A phenylalanine on a loop, flanked by a lysine and a threonine, marks the site considered here. The target is an AAA-ATPase-like domain-containing protein from Weeksellaceae, possibly just one domain of it, and the binder is an antibody Fv. All structures and effects on binding are computed by a model, not measured.

Target: MKNFKLIDFLETKPETSAYYYTDKGFLKYDKFTRSFYDENNSSPKVKYWFDEIKTFEDSSKVLIKYLCKKHHPHTTVIVTSTNSELLEGTKSTGKVLEFLKD

Starting Fv: VH: EVQLVQSGAEVKKPGSSVKVSCKASGYSITDFQMHWVRQAPGQSLEWIGYIVPVYGETDYNQKFKNRATLTVDNPTNTAYMELSSLRSEDTAFYYCVNHKPGTFYWGQGTLVTVSS VL: DIQLTQSPSTLSASVGDRVTITCRASESLDDEGKNALTWFQQKPGKAPKLLMYANNKLQSGVPSRFSGSGSGTEFTLTISSLQPDDFATYYCQQFLSPPSSFGQGTKVEVK

Folding the sequences together gives this model.
């Protein structure tokens, strides 16, 4: 079961145009018109909408998709509590085994 | 019978204010955003701002943010645009536009002339 | 803010010509594979009339000689065979983010 956070629409709007559960049903939000629409393209007055609480896996997939779309064959993202870095490998040795001990 | 009808032409002195009305018939403005756009004679279109009638929320082009006021009266299905501190360069046709995805209804335009 | 620039500003053409008008955006208008660009036609003394929405979707009642193409930051409106009714000024408009903005217009006039 996915977890949802109840959000006051006048205080916080969805950031993307998508379908959301609302106090008026499951409605499509359009971010440009800043309104929800039902199947008849009418705009009922929404007070609350539900946003999915993102897991670590969900948030990670956004970054993975970004890396895949940008054609970065040797890119890595490092995320800390205060920043993120996009790194592109410019050189690789492959496996270096000469220093290993049996 | 779907139409969006604006108030008549106005002649104003510099420094005064104008309030243009925009009334919908055949549909409810609460299903739409109401945009306001102007066009000086011989010039391109310029966006002023919008209001979302069902919520009363507005957003303005920064150029007009201190002079333009957008309001609605949902029971009468009417929107209003007020522009204050008028200057000669505010002489233009003013249009209201109801918009939702896939739909645009334009008013007929209101000429506002600002002259001394 | 997203700026839209149209070219050319004025275009002289004859009936039957293929006409192409471009609109360039200062930022990508891509919204999850949809492009938030609209085209309007305006004749003197009249309110603008919707031609195309979502870049390439033709409004009901608009002749099929009108088509839209492009994506991201560059879009075109094409009239495949210009008719006498098509001499007008054309505007692009973006709806991706507030404030909404218009191109400066392209006037199509008789040669």
């Amino acid at each position: 079961m996915k977890n949802f956070k109840l959000i006051d629409f006048l205080e916080t709007k969805p950031e993307t145009s998508a379908y959301y559960y609302t106090d008026k049903g499951f409605l499509k939000y359009d971010k440009f018109t800043r309104s929800f629409y039902d199947e008849n393209n009418s705009s009922p007055k929404v007070k609350y909408w539900f946003d999915e609480i993102k897991t670590f896996e969900d948030s990670s997939k956004v970054l993975i998709k970004y890396l895949c779309k940008k054609h970065h064959p040797h890119t890595t993202v490092i995320v800390t509590s205060t920043n993120s870095e996009l790194l592109e490998g410019t050189k690789s040795t492959g496996k270096v085994l000469e220093f290993l001990k049996d | 019978e779907v139409q969006l009808v604006q108030s008549g032409a106005e002649v104003k002195k510099p420094g005064s204010s104008v309030k243009v009305s925009c009334k919908a018939s055949g549909y409810s403005i609460t299903d739409f955003q109401m945009h306001w756009v102007r066009q000086a004679p011989g010039q391109s279109l310029e966006w002023i701002g919008y209001i979302v009638p069902v919520y009363g929320e507005t957003d303005y082009n920064q150029k007009f943010k201190n002079r333009a006021t957008l309001t609605v009266d949902n029971p009468t299905n009417t929107a209003y645009m007020e522009l204050s501190s008028l200057r000669s360069e505010d002489t233009a046709f003013y249009y209201c536009v109801n918009h939702k995805p896939g739909t645009f209804y334009w008013g007929q335009g209101t000429l506002v002339t600002v002259s001394s | 803010d997203i700026q839209l620039t149209q070219s050319p500003s004025t275009l002289s053409a004859s009936v039957g010509d293929r006409v192409t008008i471009t609109c360039r955006a200062s930022e990508s208008l891509d919204d999850e594979g949809k492009n938030a660009l609209t085209w309007f036609q305006q004749k003197p003394g009249k309110a603008p009339k919707l031609l195309m929405y979502a870049n390439n979707k033709l409004q009901s009642g608009v002749p099929s000689r009108f088509s839209g193409s492009g994506s991201g930051t560059e879009f075109t409106l094409t009239i495949s065979s210009l008719q006498p009714d098509d001499f007008a000024t054309y505007y692009c408009q973006q709806f991706l983010s507030p404030p909404s903005s218009f191109g400066q217009g392209t006037k199509v006039e008789v040669k």

Numbering runs sequentially along each chain rather than by an antibody scheme. Each step alters the parent, meaning the best design so far.

Step 1 is heavy-chain Val54Leu + light-chain Ala36Pro. Val54, in CDR-H2, rests against target Lys45, while Ala36, in CDR-L1, has no stable contact. The variant is more likely to bind, by the model, and becomes the parent. Leu54 reaches target Ser43 as well as Lys45, and Pro36 makes no lasting contact. Heavy-chain Glu57 also switches its salt bridge from target Lys13 to Arg34. Leucine's extra reach may help, but the two substitutions cannot be separated.

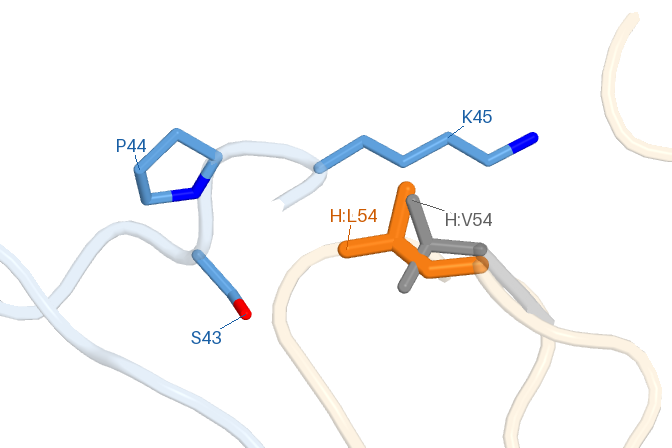
Heavy-chain Val54Leu beside target Ser43, Pro44 and Lys45, with the old side chain gray, the new one orange and the target blue. Here and below, any dashes link polar atoms that lie close in one sampled model; only those that persist from model to model count as bonds in the text.

Step 2 combines heavy-chain Tyr50His + Tyr55Ala, both in CDR-H2. Tyr50 lies against target Arg34. Tyr55 contacts target Phe9, Leu10 and Lys45 and hydrogen-bonds to the Val46 backbone. The pair is computed to be strongly unfavorable, and the model cannot place the antibody reliably. Alanine lacks both ring and hydroxyl, a plausible cause, though histidine may contribute.

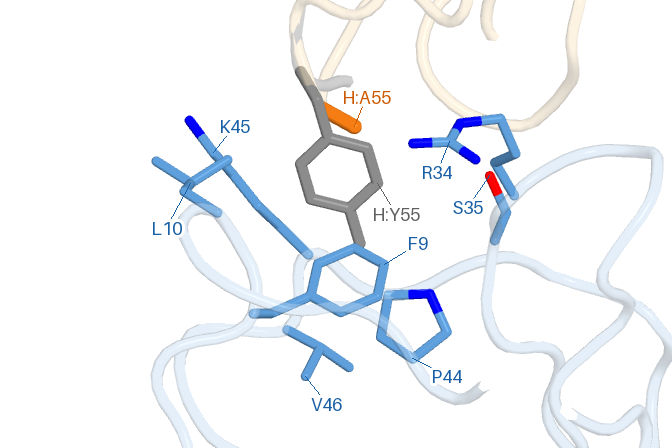
Heavy-chain Tyr55Ala, overlaid on the parent's pose, near target Phe9, Leu10, Lys45 and Val46.

Step 3 is heavy-chain Thr103Pro, at a CDR-H3 residue that only grazes target Asn41. By the model, binding becomes far less likely, with no dependable pose. So faint a contact does not explain this. Proline removes a backbone NH and restricts rotation, so it may distort the loop.

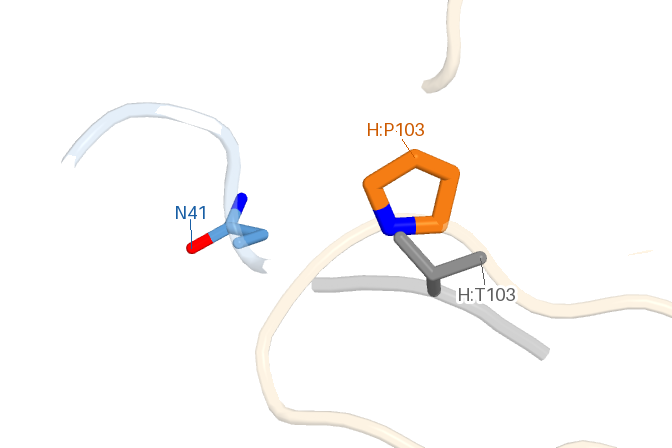
Heavy-chain Thr103Pro near target Asn41.

Step 4 pairs heavy-chain Pro101Phe + light-chain Ser97Ile. Pro101, in CDR-H3, sits against target Asp30 and Tyr37, and its backbone hydrogen-bonds to Asn41. Ser97, in CDR-L3, just brushes target Phe32. The result is computed to be highly unfavorable, and the binding geometry is uncertain. Replacing a compact, rigid proline may upset the loop's fit, although isoleucine's share is unknown.

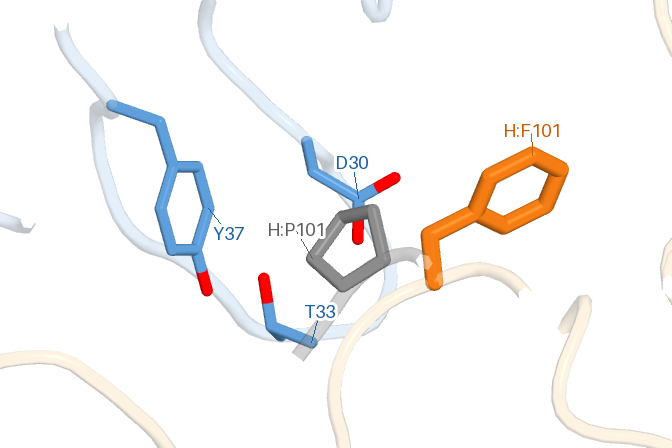
Heavy-chain Pro101Phe, overlaid on the parent's pose, with target Asp30, Thr33 and Tyr37.

Step 5 makes heavy-chain Tyr55Glu + light-chain Leu96Gln. Tyr55 holds its contacts with target Phe9, Leu10, Lys45 and Val46, while Leu96, in CDR-L3, skims target Phe32. This variant is much less likely to bind, by the model, and has no trustworthy placement. Glutamate might pair with Lys45, but a carboxylate is probably a poor partner for Phe9 and Leu10. The glutamine's effect is not isolated.

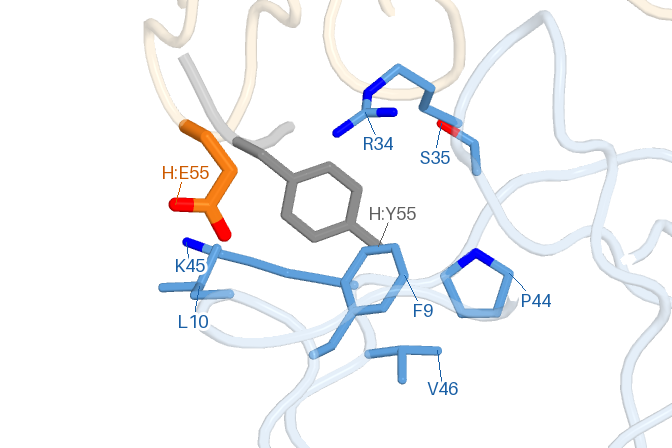
Heavy-chain Tyr55Glu, overlaid on the parent's pose, among target Phe9, Leu10, Lys45 and Val46.

Step 6 is heavy-chain Leu54Ile + Glu57Leu. Leu54 touches target Ser43 and Lys45, and Glu57, also in CDR-H2, lies against target Arg34 and forms a salt bridge with it. Together they are computed to be very unfavorable, leaving the pose unresolved. Leucine cannot balance arginine's charge, which makes the lost salt bridge the likelier explanation, though both positions change.

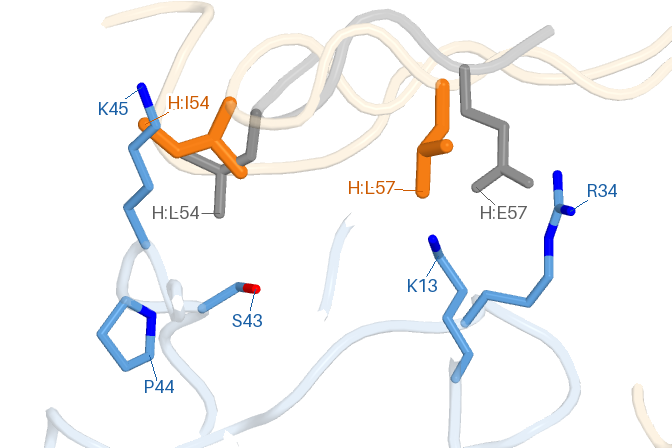
Heavy-chain Leu54Ile + Glu57Leu with target Lys13, Arg34, Ser43 and Lys45.

Step 7 introduces heavy-chain Gln33Met in CDR-H1. The glutamine contacts target Thr33 and hydrogen-bonds to the backbone of target Phe32. The substitution is computed to be strongly favorable and is carried forward. Methionine gives up the hydrogen bond but packs against both target Thr33 and Arg34. Nearby, heavy-chain Phe32 gains target Tyr37 and Asn41 as heavy-chain Lys100 loses them, and heavy-chain Pro101 reaches target Thr33. A flexible nonpolar chain probably suits threonine's methyl group and arginine's hydrocarbon stem better than an amide does.

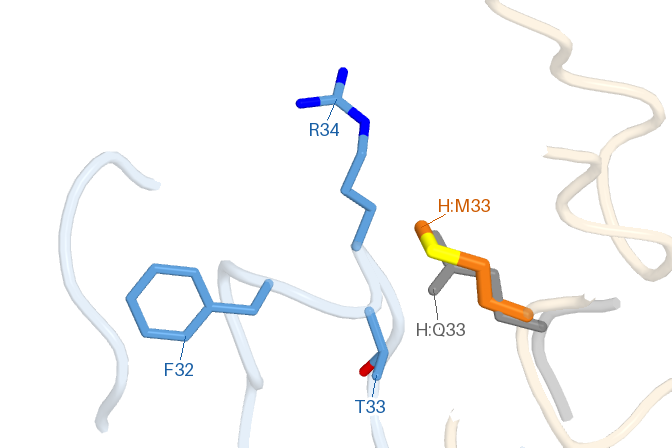
Heavy-chain Gln33Met beside target Phe32, Thr33 and Arg34.

Step 8 is heavy-chain Tyr55Arg alone, replacing the ring that meets target Phe9, Leu10 and Lys45 and the hydrogen bond to Val46. The model makes binding far less likely and finds no convincing pose. With nothing else changed, the loss belongs to this position. Arginine presumably cannot reproduce tyrosine's fit, and it brings positive charge close to Lys45.

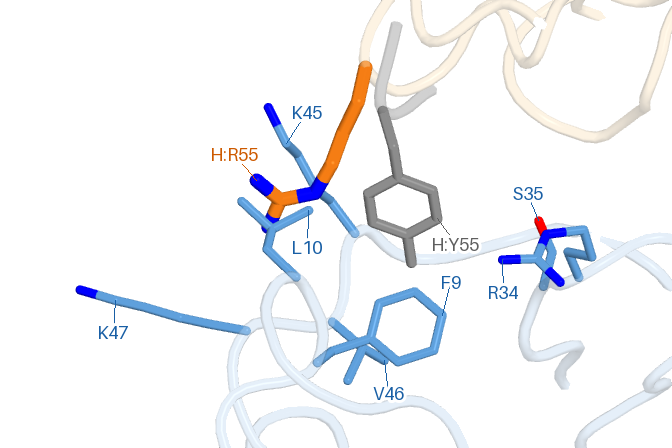
Heavy-chain Tyr55Arg, overlaid on the parent's pose, near target Phe9, Leu10, Lys45 and Lys47.

Step 9 joins heavy-chain Leu54Phe + His99Tyr. Leu54 lies along target Ser43 and Lys45, and His99, in CDR-H3, contacts target Phe32 and Thr33. The computed effect is severely unfavorable, with no reliable arrangement of the complex. Both replacements are bulkier, so crowding at either position could be responsible.

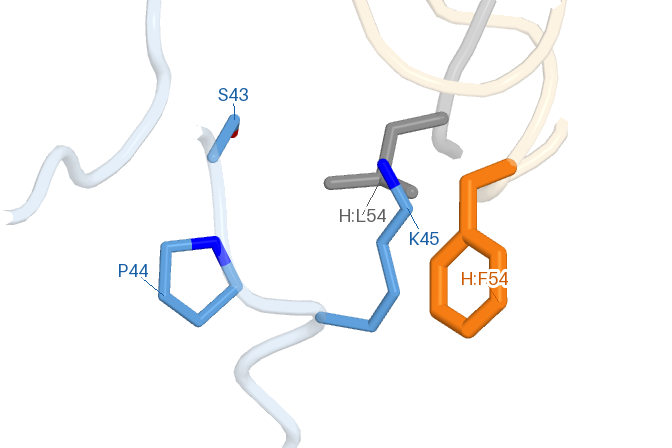
Heavy-chain Leu54Phe beside target Ser43, Pro44 and Lys45.

Step 10 is light-chain Ser97Asn, at a serine that has no persistent target contact in this parent. The variant is about as likely to bind, by the model, and the parent stays. Asparagine makes no stable contact either, consistent with a small polar exchange outside the interface.

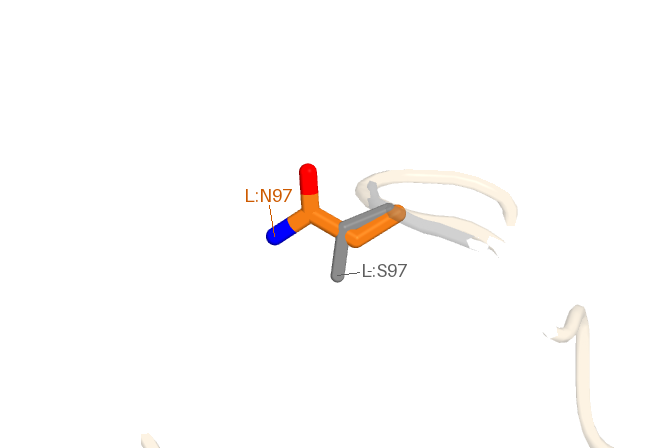
Light-chain Ser97Asn, with no target residue near enough to draw.

Step 11 makes heavy-chain Met34Ser, at a CDR-H1 residue with no regular contact with the target. The change is computed to be favorable and enters the parent. Serine also stays off the target, but its surroundings shift. Heavy-chain Tyr55 adds a hydrogen bond to the target Pro44 backbone, and heavy-chain Lys100 regains target Tyr37 and the Asn41 backbone. Heavy-chain Phe32 releases those two residues, and heavy-chain His99 leaves target Phe32. The benefit appears indirect, perhaps because a smaller side chain lets the loops settle differently.

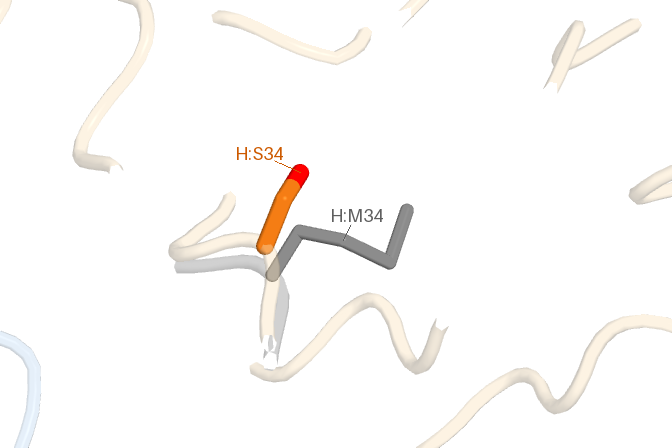
Heavy-chain Met34Ser, with no target residue within drawing range.

Step 12 is light-chain Phe95His in CDR-L3, where the ring now only glances off target Phe32. The effect is computed to be roughly neutral, so the substitution is not kept. Histidine touches Phe32 just as lightly, suggesting that little depends on this contact.

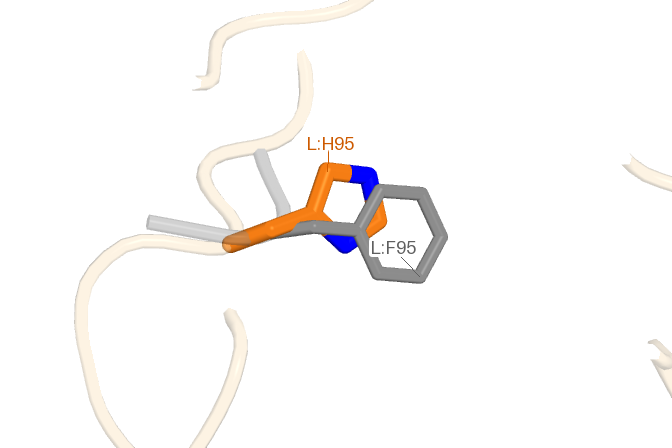
Light-chain Phe95His, with no target residue close enough to show.

Step 13 combines heavy-chain Tyr55Trp + Pro101Arg. Tyr55 contacts target Phe9, Leu10 and Lys45 and bonds to the Pro44 and Val46 backbones. Pro101 meets target Asp30, Tyr37 and Asn41. Binding is much less likely, by the model, and no pose is credible. Tryptophan is aromatic but larger and lacks the hydroxyl, while arginine sacrifices proline's rigidity. Either could account for the loss.

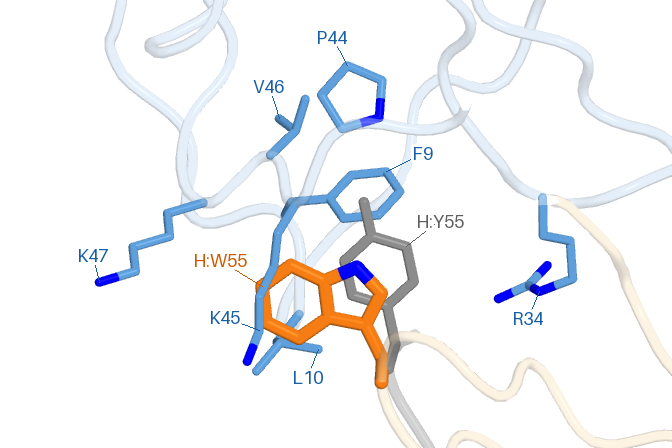
Heavy-chain Tyr55Trp among target Phe9, Leu10, Pro44, Lys45 and Val46.

Step 14 is heavy-chain Lys100Leu in CDR-H3. The lysine lies against target Tyr37 and Asn41 and hydrogen-bonds to the Asn41 backbone. This substitution is computed to be sharply unfavorable, and the antibody's placement becomes doubtful. Leucine is shorter and has no amino group to donate that bond. Yet step 7 improved while losing these contacts, so lysine's charge or its influence on the loop may matter too.

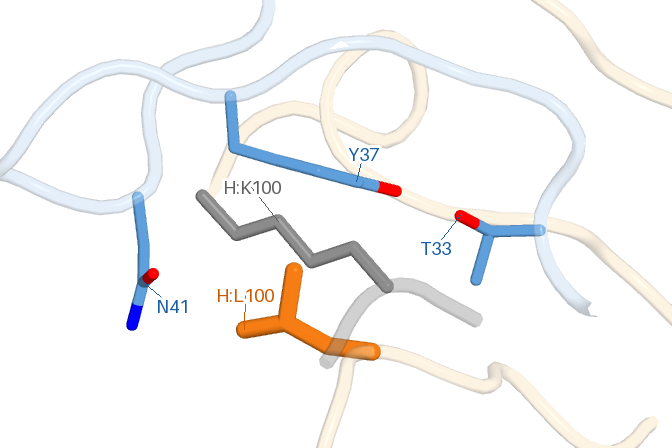
Heavy-chain Lys100Leu near target Thr33, Tyr37 and Asn41.

Step 15 pairs heavy-chain Leu54Ile + light-chain Phe95Pro. Leu54 contacts target Ser43 and Lys45, and Phe95 grazes target Phe32. By the model, the likelihood of binding is essentially unchanged, and the parent is retained. Ile54 contacts target Pro44 and Lys45, Pro95 still grazes Phe32, and heavy-chain Tyr55 loses its bond to Pro44. Isoleucine thus seems tolerated, which points toward Glu57Leu as the problem in step 6, although the parents differ.

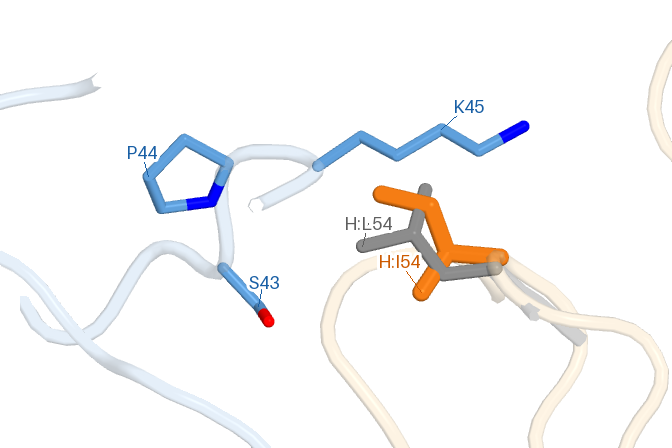
Heavy-chain Leu54Ile beside target Ser43, Pro44 and Lys45.

The best design comes from step 11 and carries heavy-chain Gln33Met + Met34Ser + Val54Leu with light-chain Ala36Pro. It is far more likely to bind than the starting Fv, by the model, and its interface is predicted with confidence.

Final Fv: VH: EVQLVQSGAEVKKPGSSVKVSCKASGYSITDFMSHWVRQAPGQSLEWIGYIVPLYGETDYNQKFKNRATLTVDNPTNTAYMELSSLRSEDTAFYYCVNHKPGTFYWGQGTLVTVSS VL: DIQLTQSPSTLSASVGDRVTITCRASESLDDEGKNPLTWFQQKPGKAPKLLMYANNKLQSGVPSRFSGSGSGTEFTLTISSLQPDDFATYYCQQFLSPPSSFGQGTKVEVK

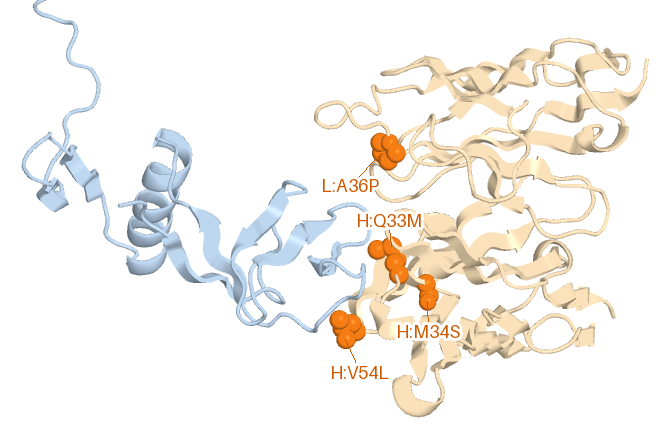
The final complex, with the target pale blue, the binder pale orange and the side chains that differ from the start as orange spheres.

Against this target, the predictions favor an interface carried mainly by the heavy chain. Position 55 wants tyrosine, to cover target Phe9, Leu10 and Lys45 and bond to the adjoining backbone, with leucine or isoleucine beside it at 54. Position 33 prefers methionine to glutamine against target Thr33 and Arg34, and that arginine is also met by heavy-chain Tyr50 and Glu57. Heavy-chain Lys100 and Pro101 suit target Tyr37 and Asn41, and serine at heavy-chain 34 seems to help indirectly.

On the light chain, Asp31 pairs with target Lys31 and, along with Pro36 and Leu96, touches target Phe32 in the final model, while positions 95 and 97 accept some variation. The predictions argue most directly against arginine at heavy-chain 55, leucine at 100 and proline at 103. On the weaker evidence of paired substitutions, they also discourage other replacements of heavy-chain Tyr55 or Pro101, removing the charge at 57, and adding bulk at 54 and 99.